# Side-chain recognition between a minibinder and a DeoC/LacD family aldolase

The target is a DeoC/LacD family aldolase from Corynebacterium camporealensis.

Target sequence: MLNLLLADAPTITQRANGAEVLVAPTYISAAAAAGATRIVTVAGYPTGRHHSLIKASEARLAVQMGADEVWVSVDDTIDDANHLLADLVTIREACPNPAKLGLLYTEAALKPAEQAGFDVIITQPGEESPETELHTVEFPDGA

Starting binder: SEEEEEEIEEELLEFFKRLLRYIPDEDDLEELRADLYESRMRLMEDIEKARREGEDDEAIKQRLKIIIKMEEILEEEIEEYEESQ

All structures and effects described here are computed predictions, plausible but untested by experiment.

## Round 1: p.Phe16Ala

Phe16, in the binder's first helix, rests against the target's Leu53. Taken alone, the p.Phe16Ala variant is predicted to bind far less tightly than the starting design, which is the initial reference. The model finds no reliable placement for it. A methyl group probably cannot cover the leucine as the ring does.

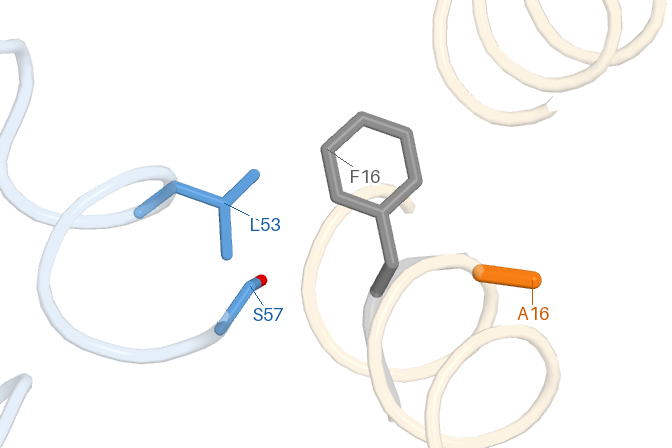
The p.Phe16Ala site beside target Leu53 and Ser57, with the old side chain gray, the new one orange and target residues blue. Only one of the repeated predictions is pictured each time, with dashes for its possible hydrogen bonds; the description keeps to bonds found in a majority of the models.

## Round 2: p.Phe16Asn + p.Leu32Asn

Along with Phe16, this round replaces Leu32, which lies in the second helix against the target's His51 and Ile54. The variant is predicted to bind much worse, and its position is uncertain. Polar amides likely suit this nonpolar patch poorly, although their separate effects are unknown.

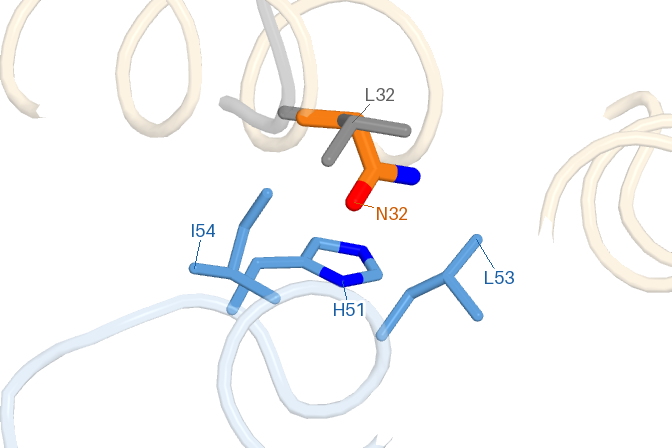
The p.Leu32Asn site, overlaid on the reference pose, with target His51, Leu53 and Ile54.

## Round 3: p.Arg63Met

Arg63, in the binder's third helix, hydrogen-bonds to the backbone of target Pro25 and lies against that residue and Leu61. With p.Arg63Met, the complex is expected to form far less readily. Methionine touches the target's Thr26 and Leu61 but cannot donate the hydrogen bond, suggesting that arginine's polar tip matters.

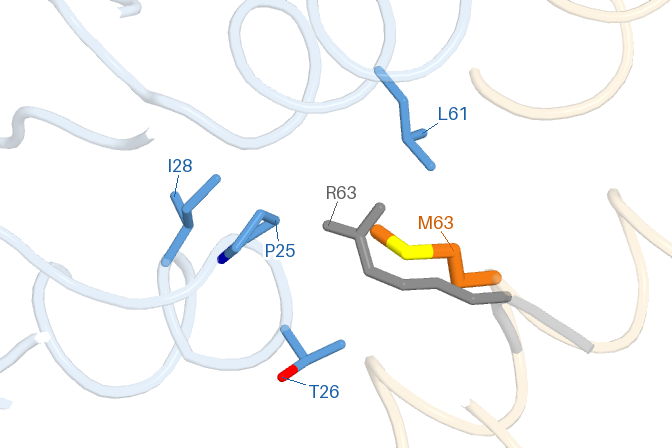
The p.Arg63Met site with target Pro25, Thr26, Ile28 and Leu61.

## Round 4: p.Leu32His + p.Ala59Lys

Binder Leu32 covers target His51 and Ile54, while Ala59 of the third helix meets target Thr26. Together, these mutations leave predicted binding far weaker than in the reference. No dependable pose emerges. Both put polar groups where nonpolar ones made contact, and either could be responsible.

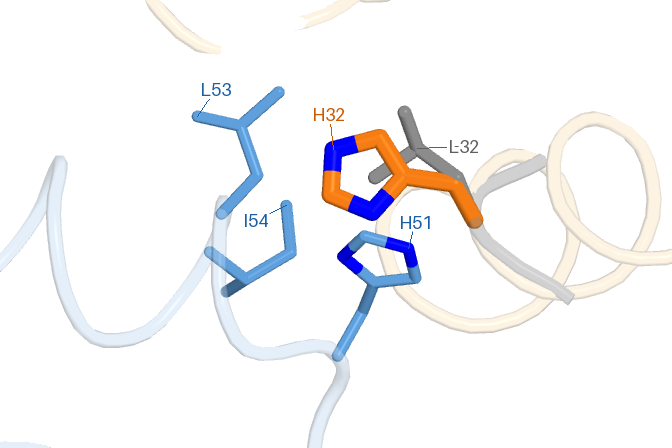
The p.Leu32His site, overlaid on the reference pose, with target His51, Leu53 and Ile54.

## Round 5: p.Leu20Gln + p.Asp35Ser

Leu20 of the first helix grazes target Leu53, and Asp35 of the second hydrogen-bonds to the backbone of target His51. The variant is modelled to bind much worse and has no clear docking position. Serine may be too short to keep the hydrogen bond, but the glutamine could also contribute.

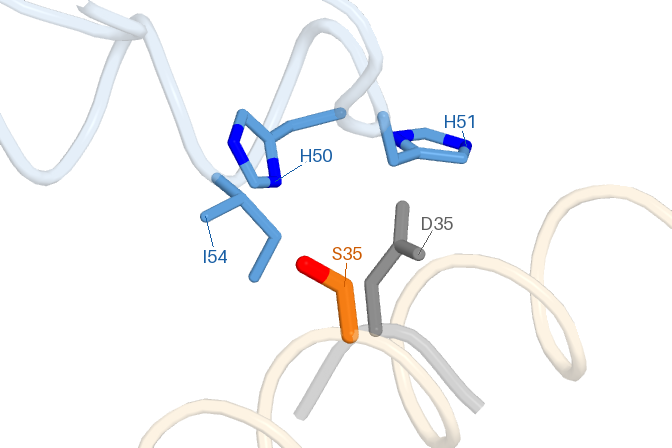
The p.Asp35Ser site, overlaid on the reference pose, with target His50, His51 and Ile54.

## Round 6: p.Ala59Leu

Here the binder's Ala59, next to target Thr26, changes by itself. If it becomes leucine, the complex is predicted to form much less readily. Leucine only brushes the target's Thr26 and Ser29, so its branched shape apparently adds bulk without a close fit.

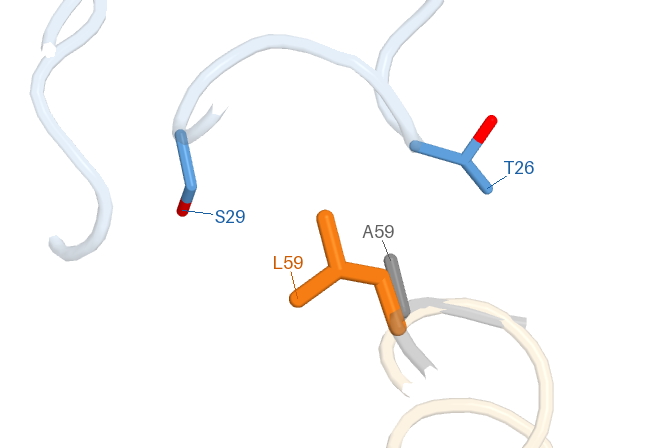
The p.Ala59Leu site with target Thr26 and Ser29.

## Round 7: p.Gln62Lys

Gln62, in the third helix, makes glancing contact with target Met65. On its own, p.Gln62Lys is expected to weaken binding greatly. The lysine finds no lasting partner on the target, but losing so faint a contact does not explain the size of the effect.

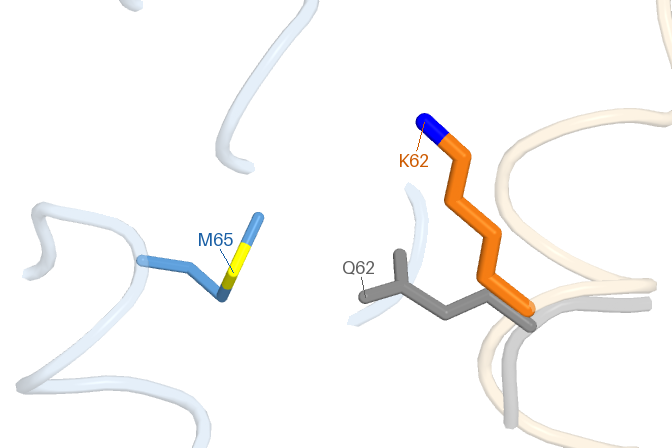
The p.Gln62Lys site with target Met65.

## Round 8: p.Ile23Leu + p.Asp28Thr

Ile23, in a binder loop, skims target His51 and Leu53. Asp28, in the second helix, lies against that histidine and hydrogen-bonds to it. The variant is computed to bind far worse and cannot be placed with confidence. Removing the carboxylate is a plausible cause, though the loop mutation may share the blame.

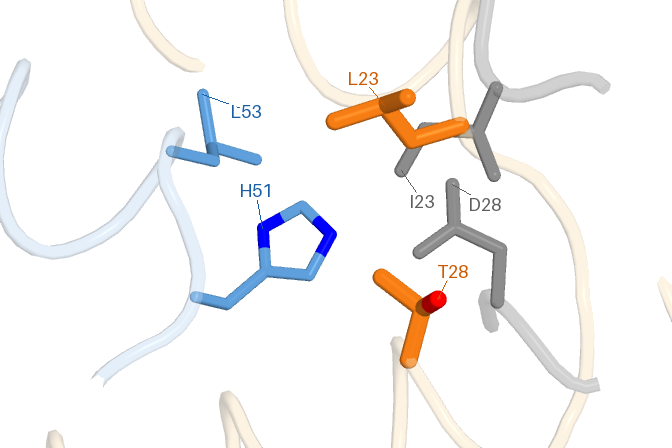
The p.Ile23Leu + p.Asp28Thr sites with target His51 and Leu53.

## Round 9: p.Leu36Tyr

Leu36, in the second helix, sits against target Ile54. With tyrosine there, the complex is expected to form far less readily, and its geometry is unresolved. The longer, rigid ring probably crowds a space that accommodates leucine.

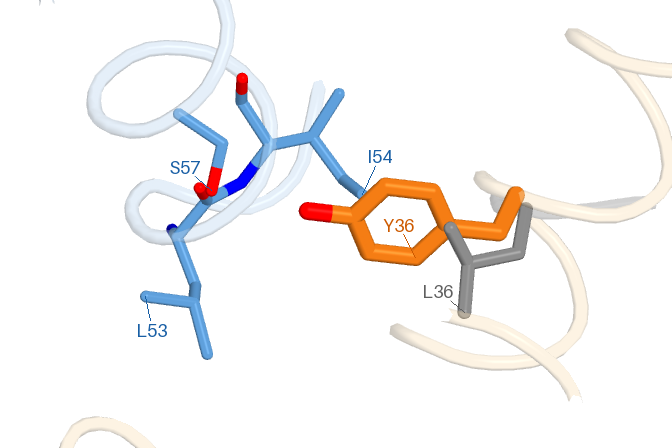
The p.Leu36Tyr site, overlaid on the reference pose, with target Leu53, Ile54 and Ser57.

## Round 10: p.Phe15Ala

Phe15 reaches from the first helix to the target's Leu53, Ala56, Arg60 and Ala94. Taken alone, p.Phe15Ala is computed to bind much less tightly than the reference. The model settles on no binding mode, likely because alanine leaves this broad surface uncovered.

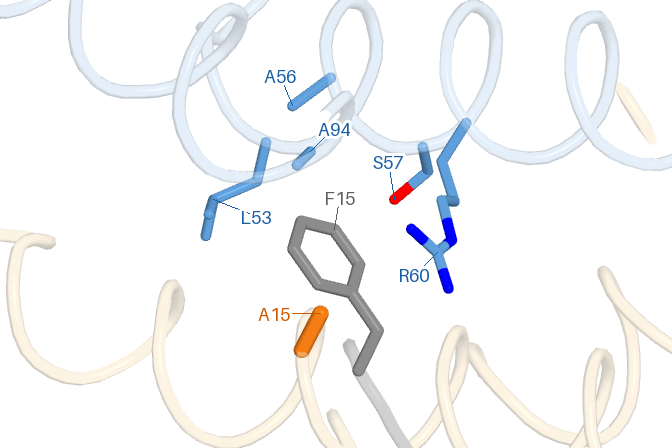
The p.Phe15Ala site with target Leu53, Ala56, Ser57, Arg60 and Ala94.

## Round 11: p.Glu11Leu

Glu11, also in the first helix, hydrogen-bonds to target Gln64. The p.Glu11Leu variant is predicted to bind far worse and lacks a trustworthy pose. Leucine cannot accept a hydrogen bond, and it removes a negative charge near target Arg60. Both losses may matter.

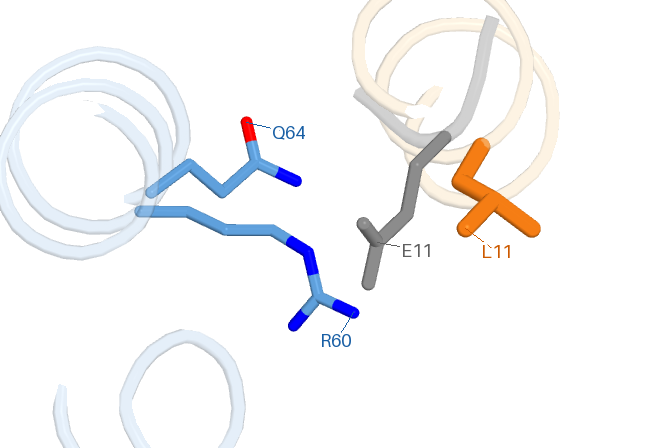
The p.Glu11Leu site, overlaid on the reference pose, with target Arg60 and Gln64.

## Round 12: p.Glu55Phe

Glu55, in a binder loop, lies near the similarly charged target Asp8. If it becomes phenylalanine, the modelled complex forms much less readily. The ring settles against the target's Asp8 and Pro10, while binder Phe15 loses contact with target Ala56. Removing an apparent repulsion is not enough, perhaps because the ring shifts the binder.

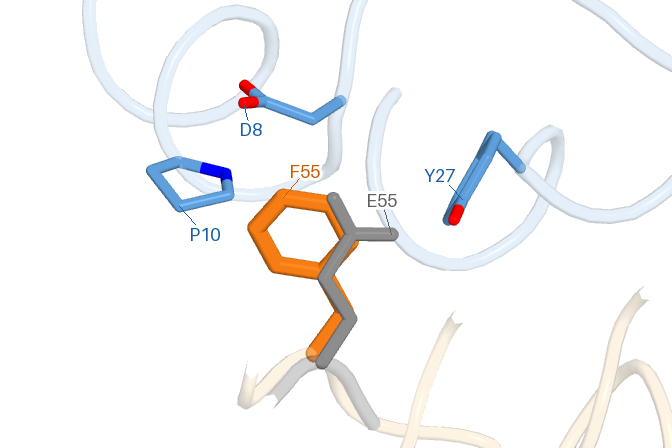
The p.Glu55Phe site with target Asp8, Pro10 and Tyr27.

## Round 13: p.Asp28Gln + p.Arg63His

Binder Asp28 hydrogen-bonds to target His51, and binder Arg63 to the backbone of target Pro25. This pair of mutations sharply reduces the predicted affinity. No convincing arrangement is found. Glutamine lacks aspartate's charge and histidine lacks arginine's reach, so either anchor, or both, may be lost.

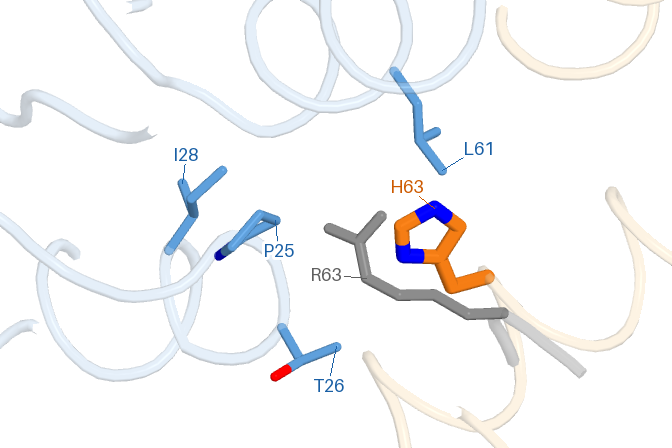
The p.Arg63His site with target Pro25, Thr26, Ile28 and Leu61.

## Round 14: p.Glu31Arg

Glu31, in the second helix, lightly touches target His51. The p.Glu31Arg variant is predicted to bind better and becomes the reference. Arginine touches the histidine just as lightly, but binder Asp35 gains contact with target Ile54. The benefit may be indirect: a positive charge between the binder's Asp28 and Asp35 could steady the helix that carries them.

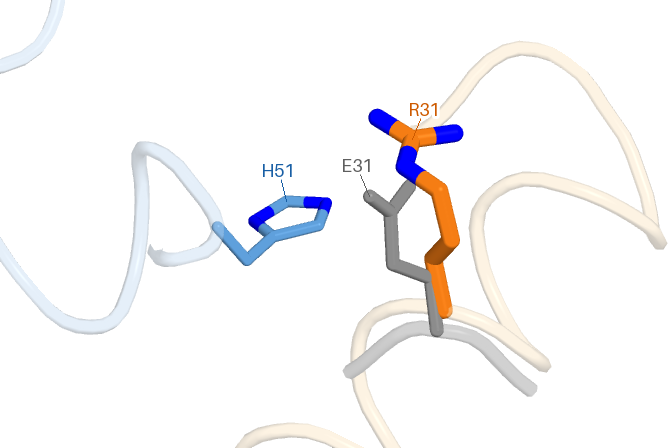
The p.Glu31Arg site with target His51.

## Round 15: p.Asp35Pro

Binder Asp35 now lies against target His51 and Ile54 while keeping its hydrogen bond to the histidine's backbone. With p.Asp35Pro, the complex is expected to form far less readily, and the pose becomes indeterminate. Proline cannot make that bond and probably distorts the helix as well.

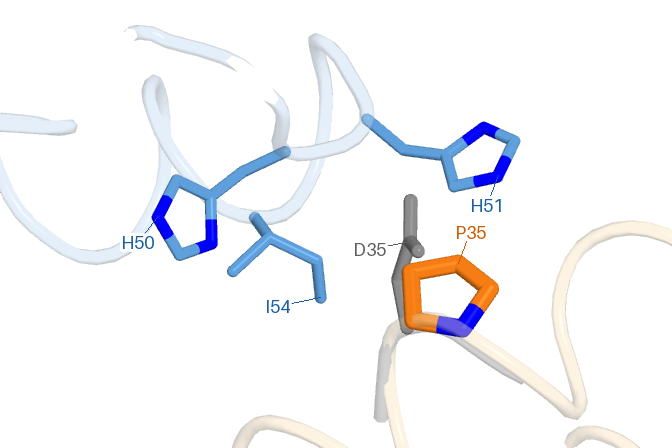
The p.Asp35Pro site with target His50, His51 and Ile54.

## Round 16: p.Ile8Leu

Ile8, in the first helix, nestles against target Gln64 and Met65. Taken alone, p.Ile8Leu is predicted to bind far less tightly than the reference. Leu8 still touches Gln64 and forms a backbone hydrogen bond with it, but loses Met65, and binder Asp35 parts from target Ile54. Since the two side chains are isomers, the position of the branch seems to matter.

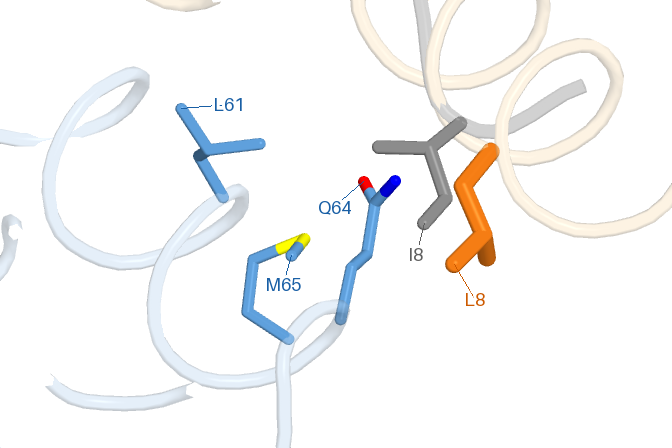
The p.Ile8Leu site with target Leu61, Gln64 and Met65.

## Round 17: p.Leu19Lys + p.Ala59Phe

Leu19 of the first helix contacts target Leu53, and Ala59 of the third contacts target Thr26. The variant is computed to bind better, and both mutations join p.Glu31Arg in the reference.

Lys19 stays against Leu53 and adds a salt bridge to target Glu93. Phe59 spreads across the target's Pro25, Thr26, Leu61, Ala62 and Met65. Binder Phe15 trades target Ala56 and Arg60 for Glu93, and binder Arg63 gains hydrogen bonds to target Ser57 and the Ile54 backbone.

Lysine offers both a nonpolar stem and a charged tip, while the flat ring may fill a space that leucine fitted poorly in round 6. Neither mutation is tested alone, so the credit cannot be divided.

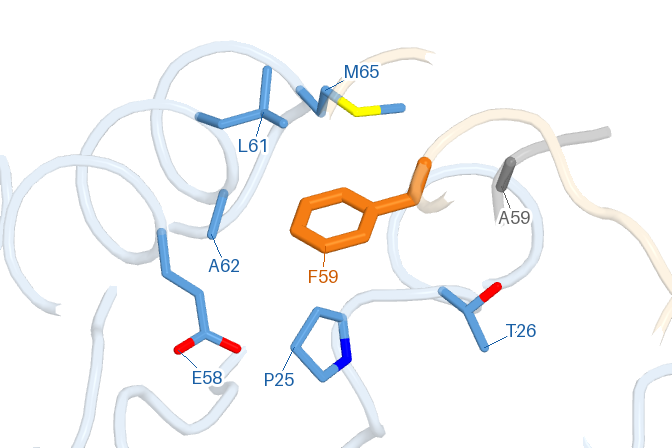
The p.Ala59Phe site with target Pro25, Thr26, Glu58, Leu61, Ala62 and Met65.

## Round 18: p.Ile60Ser

In this reference, Ile60 of the third helix only grazes target Thr26. With p.Ile60Ser, the complex is predicted to form more readily, and the mutation is carried forward.

Serine makes no persistent target contact. Elsewhere, binder Ile8 gains target Arg60 and Leu61, and binder Phe15 reaches target Thr90. Binder Arg63 gives up its newly acquired hydrogen bonds, and binder Ile66 leaves target Leu61. The smaller residue may let the binder settle differently, to the benefit of its first helix.

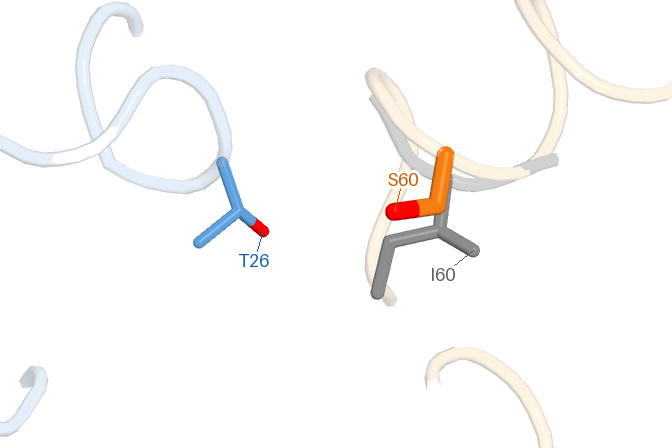
The p.Ile60Ser site with target Thr26.

## Round 19: p.Phe15Leu

Binder Phe15 now covers the target's Thr90, Glu93 and Ala94. By itself, p.Phe15Leu is predicted to bind less tightly than the reference, which is retained.

Leucine keeps Glu93 and Ala94 but loses Thr90. Binder Lys19 reaches that threonine instead, and binder Arg18 forms a salt bridge with Glu93. However, the binder's Ile8 loses target Leu61, its Leu32 loses target Leu53, and its Asp28 no longer hydrogen-bonds to target His51. As with alanine, a smaller side chain seems unable to replace the ring.

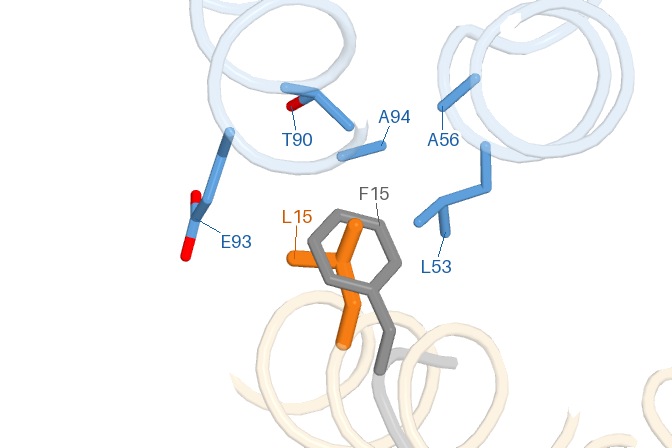
The p.Phe15Leu site with target Leu53, Ala56, Thr90, Glu93 and Ala94.

## The resulting design

The best design overall comes from round 18 and carries p.Leu19Lys + p.Glu31Arg + p.Ala59Phe + p.Ile60Ser. It is predicted to bind far better than the starting design, with a confidently modelled interface.

Final binder: SEEEEEEIEEELLEFFKRKLRYIPDEDDLERLRADLYESRMRLMEDIEKARREGEDDEFSKQRLKIIIKMEEILEEEIEEYEESQ

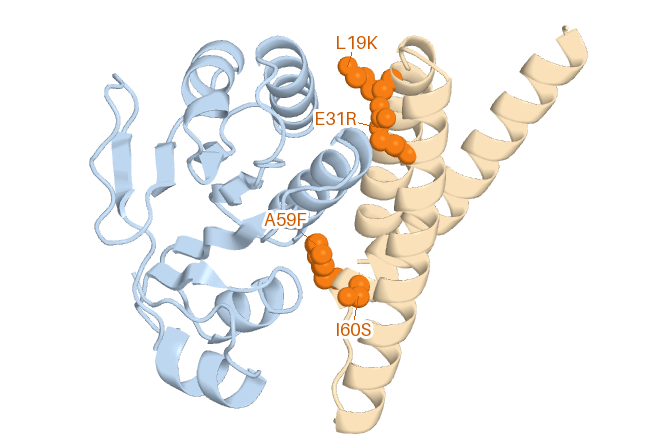
The final complex, with the target pale blue, the binder pale orange and the side chains that differ from the start as orange spheres.

## What this target asks of a binder

The predictions favor close nonpolar packing along the target helix that runs from Leu53 to Met65, supported by well-placed polar groups. In the binder's first helix, they favor isoleucine at 8 against target Arg60, Leu61 and Gln64, and phenylalanines at 15 and 16, the former over target Thr90, Glu93 and Ala94 and the latter on target Leu53. Binder Glu11 and Lys19 end in salt bridges to target Arg60 and Glu93, respectively.

In the second helix, the model prefers leucines at 32 and 36 against target Ile54, aspartates at 28 and 35 to hydrogen-bond with target His51, and arginine over glutamate at 31. In the third, it favors phenylalanine at 59 between the target's Pro25 and Met65, small serine at 60, and arginine at 63, which finally pairs with target Glu58. The evidence for positions 19, 28, 32 and the ring at 59 comes only from paired mutations.

The predictions discourage shrinking the first helix's aromatic residues, removing hydrogen-bonding side chains, and placing proline at 35 or lysine at 62. Nor do they reward hydrophobicity for its own sake: leucine at 8, 11 or 59, tyrosine at 36 and phenylalanine at 55 are all expected to weaken binding greatly.